# Minibinder design against an Actinomadura pyridoxamine 5'-phosphate oxidase family protein

The target is a pyridoxamine 5'-phosphate oxidase family protein from Actinomadura.

Target sequence: MTNIVKLTKRAETFVSDAQVGVLTTLRPDGTPHSVPVCFTYDSGAGLVRVLTRAASRKARNVIASPGGRATICQVTGPKFLSMEGTAEVSGERARVEEGARWYAKRYAYAPPSPPDRVVIEIAVDRVLDGIS

Starting binder sequence: SEAEALEKLLAKQIKALKNILAEYIENAKSEDMKEVRKYSKVASKKVAKYEKKVKKELGKAGSDEEEKVKIAKKGFKVFNKYMDKLWEFEQQF

Folding the sequences together gives this model.
Amino acid sequence: MTNIVKLTKRAETFVSDAQVGVLTTLRPDGTPHSVPVCFTYDSGAGLVRVLTRAASRKARNVIASPGGRATICQVTGPKFLSMEGTAEVSGERARVEEGARWYAKRYAYAPPSPPDRVVIEIAVDRVLDGIS
Amino acid sequence: SEAEALEKLLAKQIKALKNILAEYIENAKSEDMKEVRKYSKVASKKVAKYEKKVKKELGKAGSDEEEKVKIAKKGFKVFNKYMDKLWEFEQQF
């Protein structure tokens, strides 16, 4: 199944408020690493973005597993939205800057620009919607 | 107006900051996150106090657009200070 999933209006509203989500990536030994992160969702591109440093565990997990999967799950009380897909890390200036623009839009905050800043991109192809 | 737009931005910033801090307080309970959870508890109290202060100052400014702009811009600096620290913590994961 490779269809880009469209979020319902309720899901778009749920994810539009600034909050952290739990990002799950897999370590090289296959065990899960789950941590809270700021993230953004670009509905036009079907991308979840997480801006981070290349040395972070989450970035290293994705780099070590080309074509691997990751999830982001936002929970508020009993409601949740889980988005899953193929994860990639990019240090390319244009992609990192686009991630920074999306970040600034959601969090009203211009994130730091360290030299090793990278963006984790999840091409969302599976959604579990527990909002309704 | 410029003041109205900046006030809206500050309100969005404070809401985002409160949401992020609450998440760390409620859900970042592992030993690896002890430091950010402790920071978030202290920051949450300070942000709540600051939000109350800003609302009072904006009320006192009334229709003084220049004063409201100054209040909002000072708030952006306070917000950025907290967000910078939370960004640093997040990079440790």

All structures and binding outcomes here are computed predictions, not measurements.

## Contacts from helices 1 and 3

The L9E variant is predicted to bind on par with the starting design, which remains the incumbent (the best design so far). Leu9, on binder helix 1, only grazes target Ala108, whereas glutamate rests against it. Elsewhere, binder Ala16 and Phe93 gain packing, while binder Phe79 loses contact with target Ala108 and Tyr109. These shifts may cancel out.

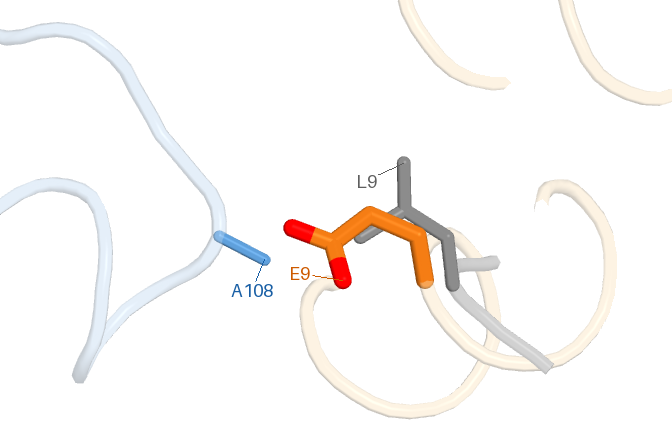
L9E beside target Ala108, with the old side chain in gray, the new one in orange and the target in blue. Only one of the repeated predictions is pictured each time, with dashes for its possible hydrogen bonds; some don't hold up in repeat predictions, and the text doesn't count them.

The short version for Q13N: predicted binding is worse. Binder Gln13, on helix 1, hydrogen-bonds to the backbone of target Ala108. Asparagine carries the same amide on a chain one carbon shorter, apparently too short to make that bond, and only brushes target Tyr107 and Ala108. The neighboring binder Lys12 also lets go of target Lys105 and Ala108.

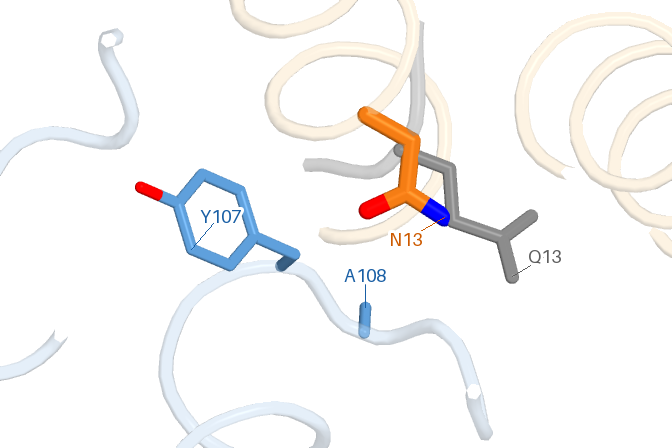
Q13N with target Tyr107 and Ala108.

Under E90Y, modelled binding to the target is far worse. Glu90, on binder helix 3, lies against target Val37, hydrogen-bonds to the backbone of target Cys38, and bonds through its own backbone to target Lys58. Tyrosine keeps only a faint contact with Lys58. Over on helix 1, binder Lys12 and Asn19 lose their hydrogen bonds, and binder Lys15 loses its salt bridge to target Asp17. The bulky ring probably cannot fit where the carboxylate sits and shifts the binder, at a cost that new contacts from binder Ala16 and Tyr24 do not repay.

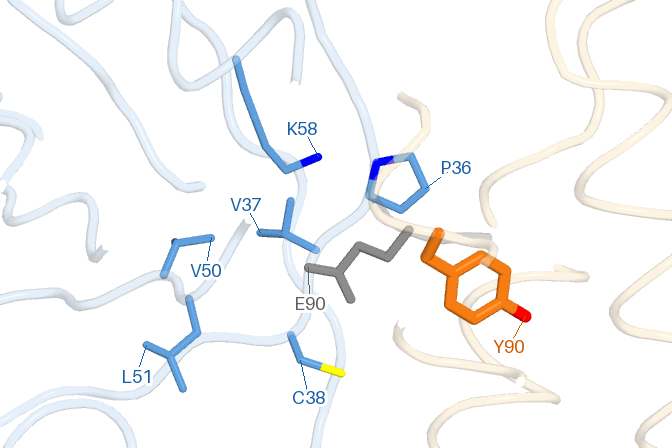
E90Y with target Pro36, Val37, Cys38, Val50, Leu51 and Lys58.

Honestly, the E23M mutant looks like a wash in the prediction. Glu23, on binder helix 1, touches target Val20. Methionine, a nonpolar side chain suited to this nonpolar patch, also reaches target Pro36. Binder Ala16, Trp87 and Gln91 gain contacts too, but binder Met33 leaves target Val35 and Pro36, and binder Ile20 leaves target Tyr107. Packing seems to be redistributed with no net benefit, and the mutation is not kept.

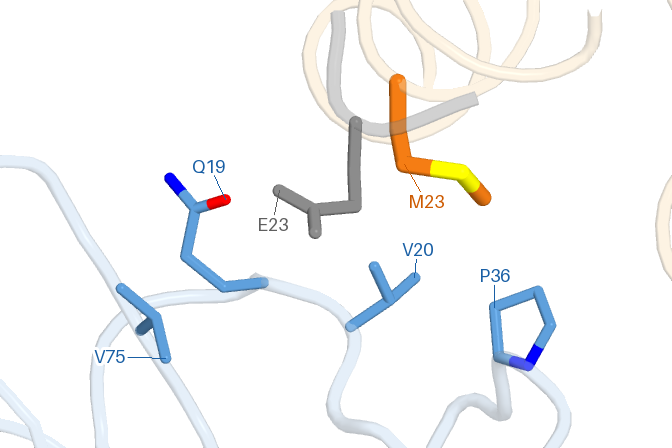
E23M with target Gln19, Val20, Pro36 and Val75.

## The binder's C terminus

F93Q vs. the incumbent in predicted binding: a tie. Binder Phe93 ends the chain, resting on target Val35 and using its backbone to hydrogen-bond to target Arg57 and Lys58. Glutamine keeps all of these partners, although binder Met33 slips off Val35. Backbone bonds need no particular side chain, which may be why the ring is dispensable.

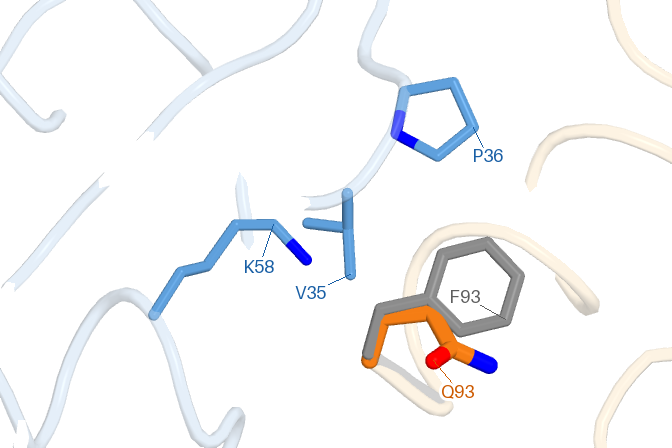
F93Q with target Val35, Pro36 and Lys58.

For F93N against the target, the prediction is no effect. Like glutamine, the shorter asparagine preserves the packing with target Val35 and backbone bonding to target Arg57 and Lys58. This supports the idea that the main chain matters more than the side chain at binder position 93. The starting design is still the incumbent.

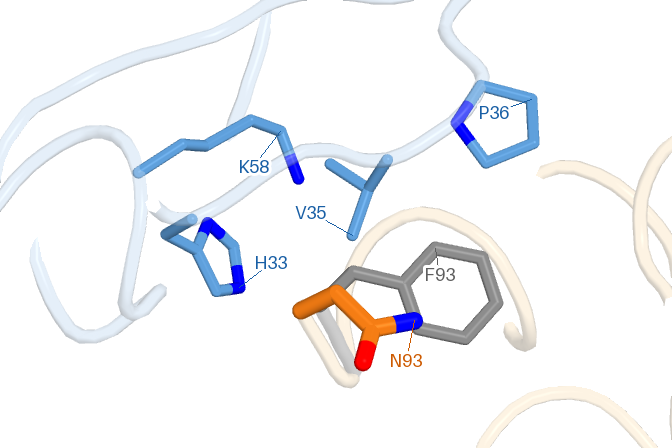
F93N with target His33, Val35, Pro36 and Lys58.

## Around target Tyr107, Ala108, Tyr109 and Pro36

The M83F variant is expected to bind more strongly than the incumbent. Met83, on binder helix 3, contacts target Tyr109, while phenylalanine spans both Tyr107 and Tyr109. A rigid nonpolar ring plausibly fills the space beside these tyrosines better than a flexible methionine does. Binder Phe93 also gains a backbone hydrogen bond to target His33 and packing with target Pro36, while binder Met33 and Phe79 give up contacts. M83F is carried forward, and this design becomes the incumbent.

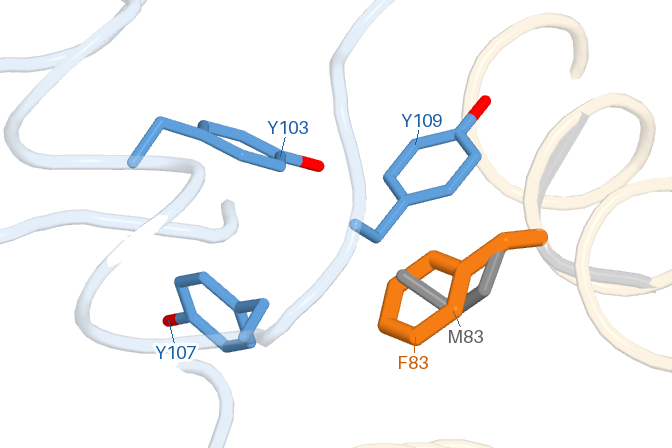
M83F with target Tyr103, Tyr107 and Tyr109.

The short version for F83L: likely no change in predicted binding. Leucine loses target Tyr107 but stays against target Tyr109 and adds a backbone hydrogen bond to it. Binder Glu88 forms a salt bridge with target Arg53, and binder Asn19 and Trp87 gain packing. Neither an aromatic ring nor direct contact with Tyr107 therefore seems essential at this position. The incumbent keeps Phe83.

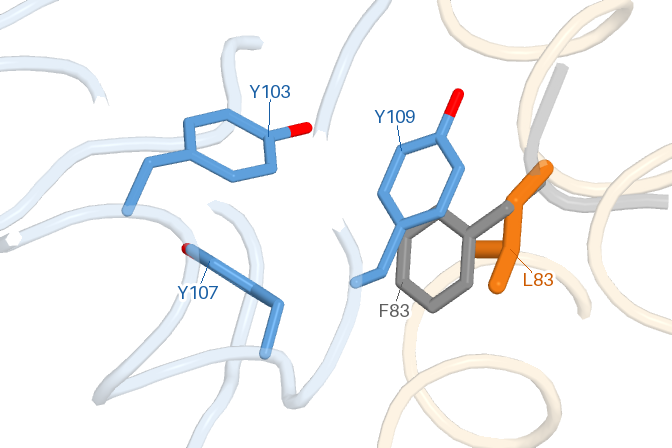
F83L with target Tyr103, Tyr107 and Tyr109.

Under L9N, computed binding to the target is unaffected. Asparagine skims target Ala108 just as leucine does, and no other contacts change. Binder position 9 appears to lie at the rim of the interface, where a polar side chain serves as well as a nonpolar one.

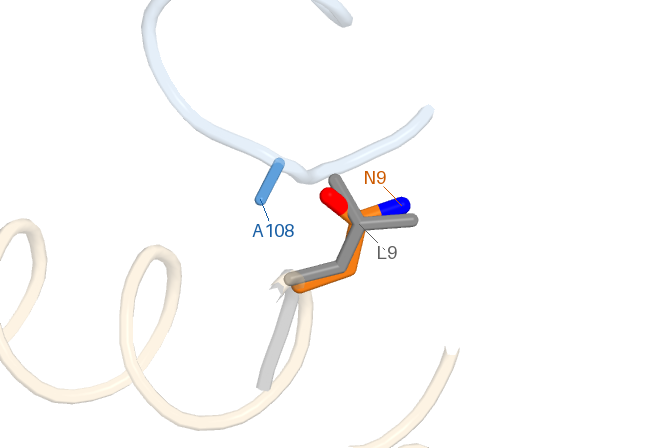
L9N with target Ala108.

Frankly, the M33W mutant looks no different in modelled binding. Met33 sits in a binder loop and, in the incumbent, only just reaches target Pro36. Tryptophan lies against both Val35 and Pro36 of the target. The contacts do not explain why this added packing brings no gain, and the binder keeps Met33.

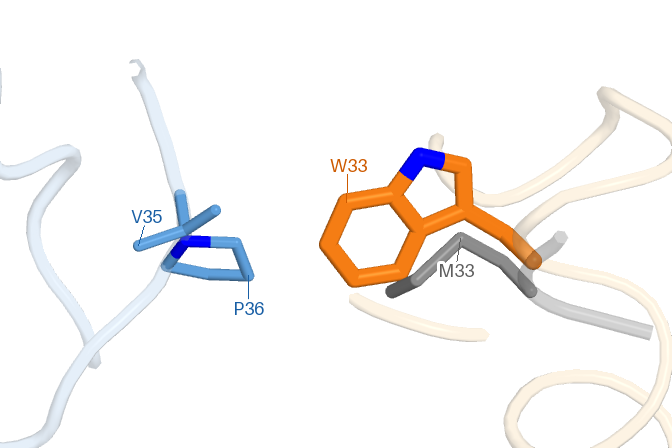
M33W with target Val35 and Pro36.

L9D vs. the incumbent: a predicted tie. Aspartate has the same glancing contact with target Ala108 as leucine. With glutamate, asparagine and aspartate all tolerated, binder position 9 probably stays exposed enough for water to accommodate a polar or negative group. Leu9 stays in the binder.

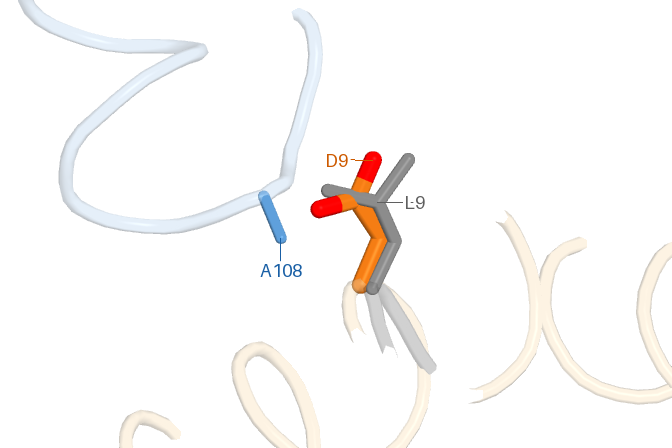
L9D with target Ala108.

For F83V against the target, the prediction is strongly unfavorable. Valine keeps target Tyr109 and loses target Tyr107, but leucine does the same without penalty, so that loss alone is an unlikely cause. With valine, however, binder Gln13 loses its hydrogen bond to the target Ala108 backbone, and binder Asp84 loses its backbone bond to Tyr109. Short, beta-branched and less at home in a helix, valine may seat this region poorly. New contacts from binder helix 3 to target Thr52 and Arg53 do not make up the difference.

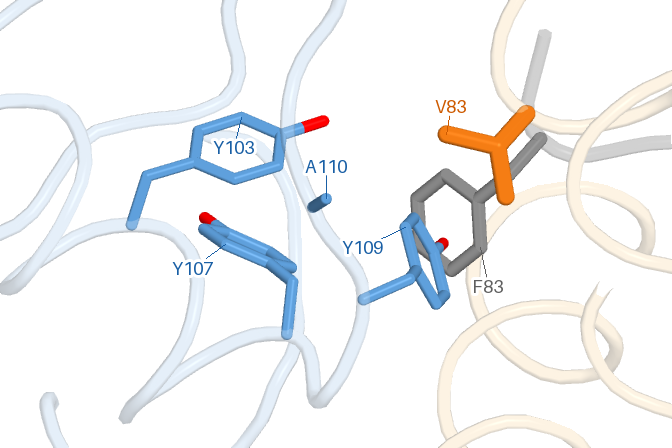
F83V with target Tyr103, Tyr107, Tyr109 and Ala110.

## The face of helix 1

The A16R variant is expected to bind more weakly than the incumbent. Binder Ala16 tucks against target Tyr107. Arginine keeps that contact, reaches target Gln19, and hydrogen-bonds to the backbones of target Ser16 and Arg106. Binder Asn19 and Gln91 gain packing, but Asn19 loses its hydrogen bond to the target Ala18 backbone. That loss, together with the cost of confining a long charged side chain where a methyl group fits, may outweigh the additions.

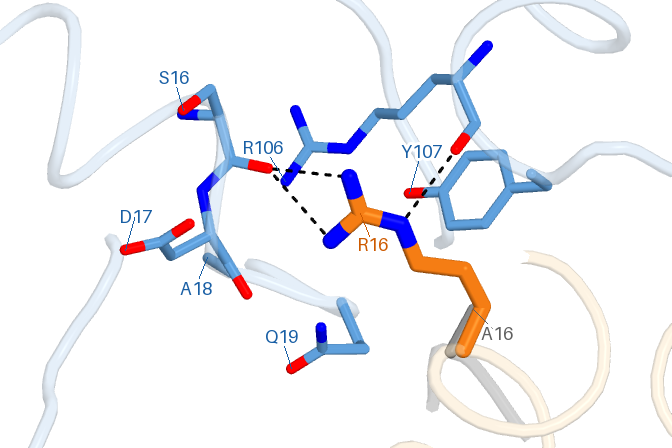
A16R with target Ser16, Asp17, Ala18, Gln19, Arg106 and Tyr107.

The short version for K12N: worse binding is predicted. Binder Lys12 lays its long chain along target Arg106 and Ala108 and hydrogen-bonds to the backbone of target Lys105. This is near the end of a target helix, where free carbonyls tend to welcome a positive group. Asparagine, neutral and much shorter, loses the bond and scarcely meets Ala108. No other contacts change, so the penalty is probably local.

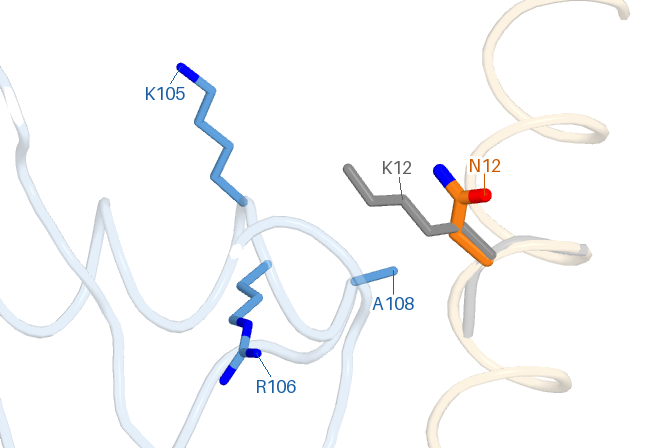
K12N with target Lys105, Arg106 and Ala108.

Under Q13F, predicted binding to the target is far worse. Phenylalanine lies against target Ala108 and Tyr109, and binder Phe83 gains contact with target Cys38. The new ring, however, cannot replace glutamine's hydrogen bond to the Ala108 backbone. Both mutations at binder position 13 lose this bond, which suggests that it matters. Phenylalanine may fare especially badly because it also covers a polar backbone group without offering it a partner.

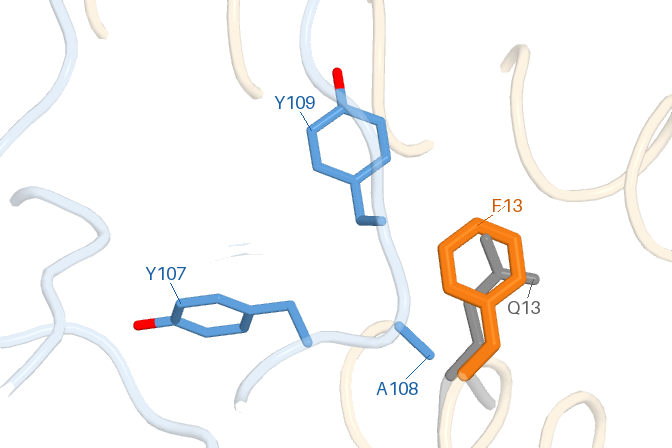
Q13F with target Tyr107, Ala108 and Tyr109.

Honestly, the E23W mutant looks like an improvement in the prediction. Where binder Glu23 rests only on target Val20, tryptophan spreads across target Gln19, Val20, Val22 and Pro36, with no contacts lost elsewhere. Its broad, flat ring seems well matched to this mostly nonpolar patch. Methionine, tried before M83F was adopted, covers less of the patch and only ties, so size and shape probably count as well as nonpolar character. E23W is carried forward.

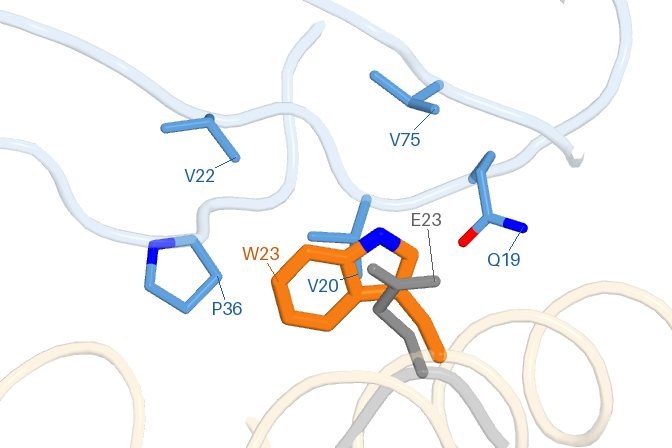
E23W with target Gln19, Val20, Val22, Pro36 and Val75.

## The whole interface

The best design overall is M83F/E23W. It is predicted to bind far better than the starting design, and its interface is modelled with confidence.

Final binder sequence: SEAEALEKLLAKQIKALKNILAWYIENAKSEDMKEVRKYSKVASKKVAKYEKKVKKELGKAGSDEEEKVKIAKKGFKVFNKYFDKLWEFEQQF

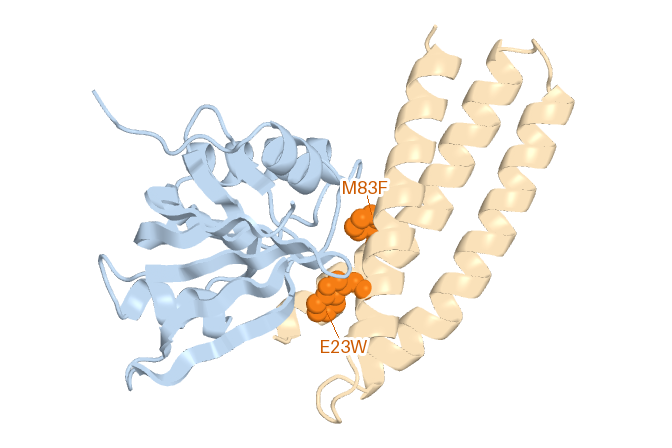
The whole M83F/E23W complex, with the target in pale blue, the binder in pale orange and the mutated side chains as orange spheres.

The predictions favor substantial nonpolar side chains at binder positions 23 and 83. Position 23 does best with tryptophan across target Val20, Val22 and Pro36. Position 83, beside target Tyr109, does best with phenylalanine or leucine, less well with methionine and badly with valine.

They also favor keeping the polar side chains that reach the target's backbone: binder Lys12 to target Lys105, binder Gln13 to target Ala108, and binder Glu90 to target Cys38. Binder Asn19, Ile20, Tyr24, Asn80, Asp84, Trp87 and Gln91 form much of the remaining modelled interface, but their preferences are untested. Binder positions 9, 33 and 93 accept the substitutions tried without a predicted gain.

The binder changes to avoid, on these predictions, are shortening Lys12 or Gln13, putting an aromatic ring in place of Gln13 or Glu90, shrinking position 83 to valine, and replacing the small Ala16 with arginine.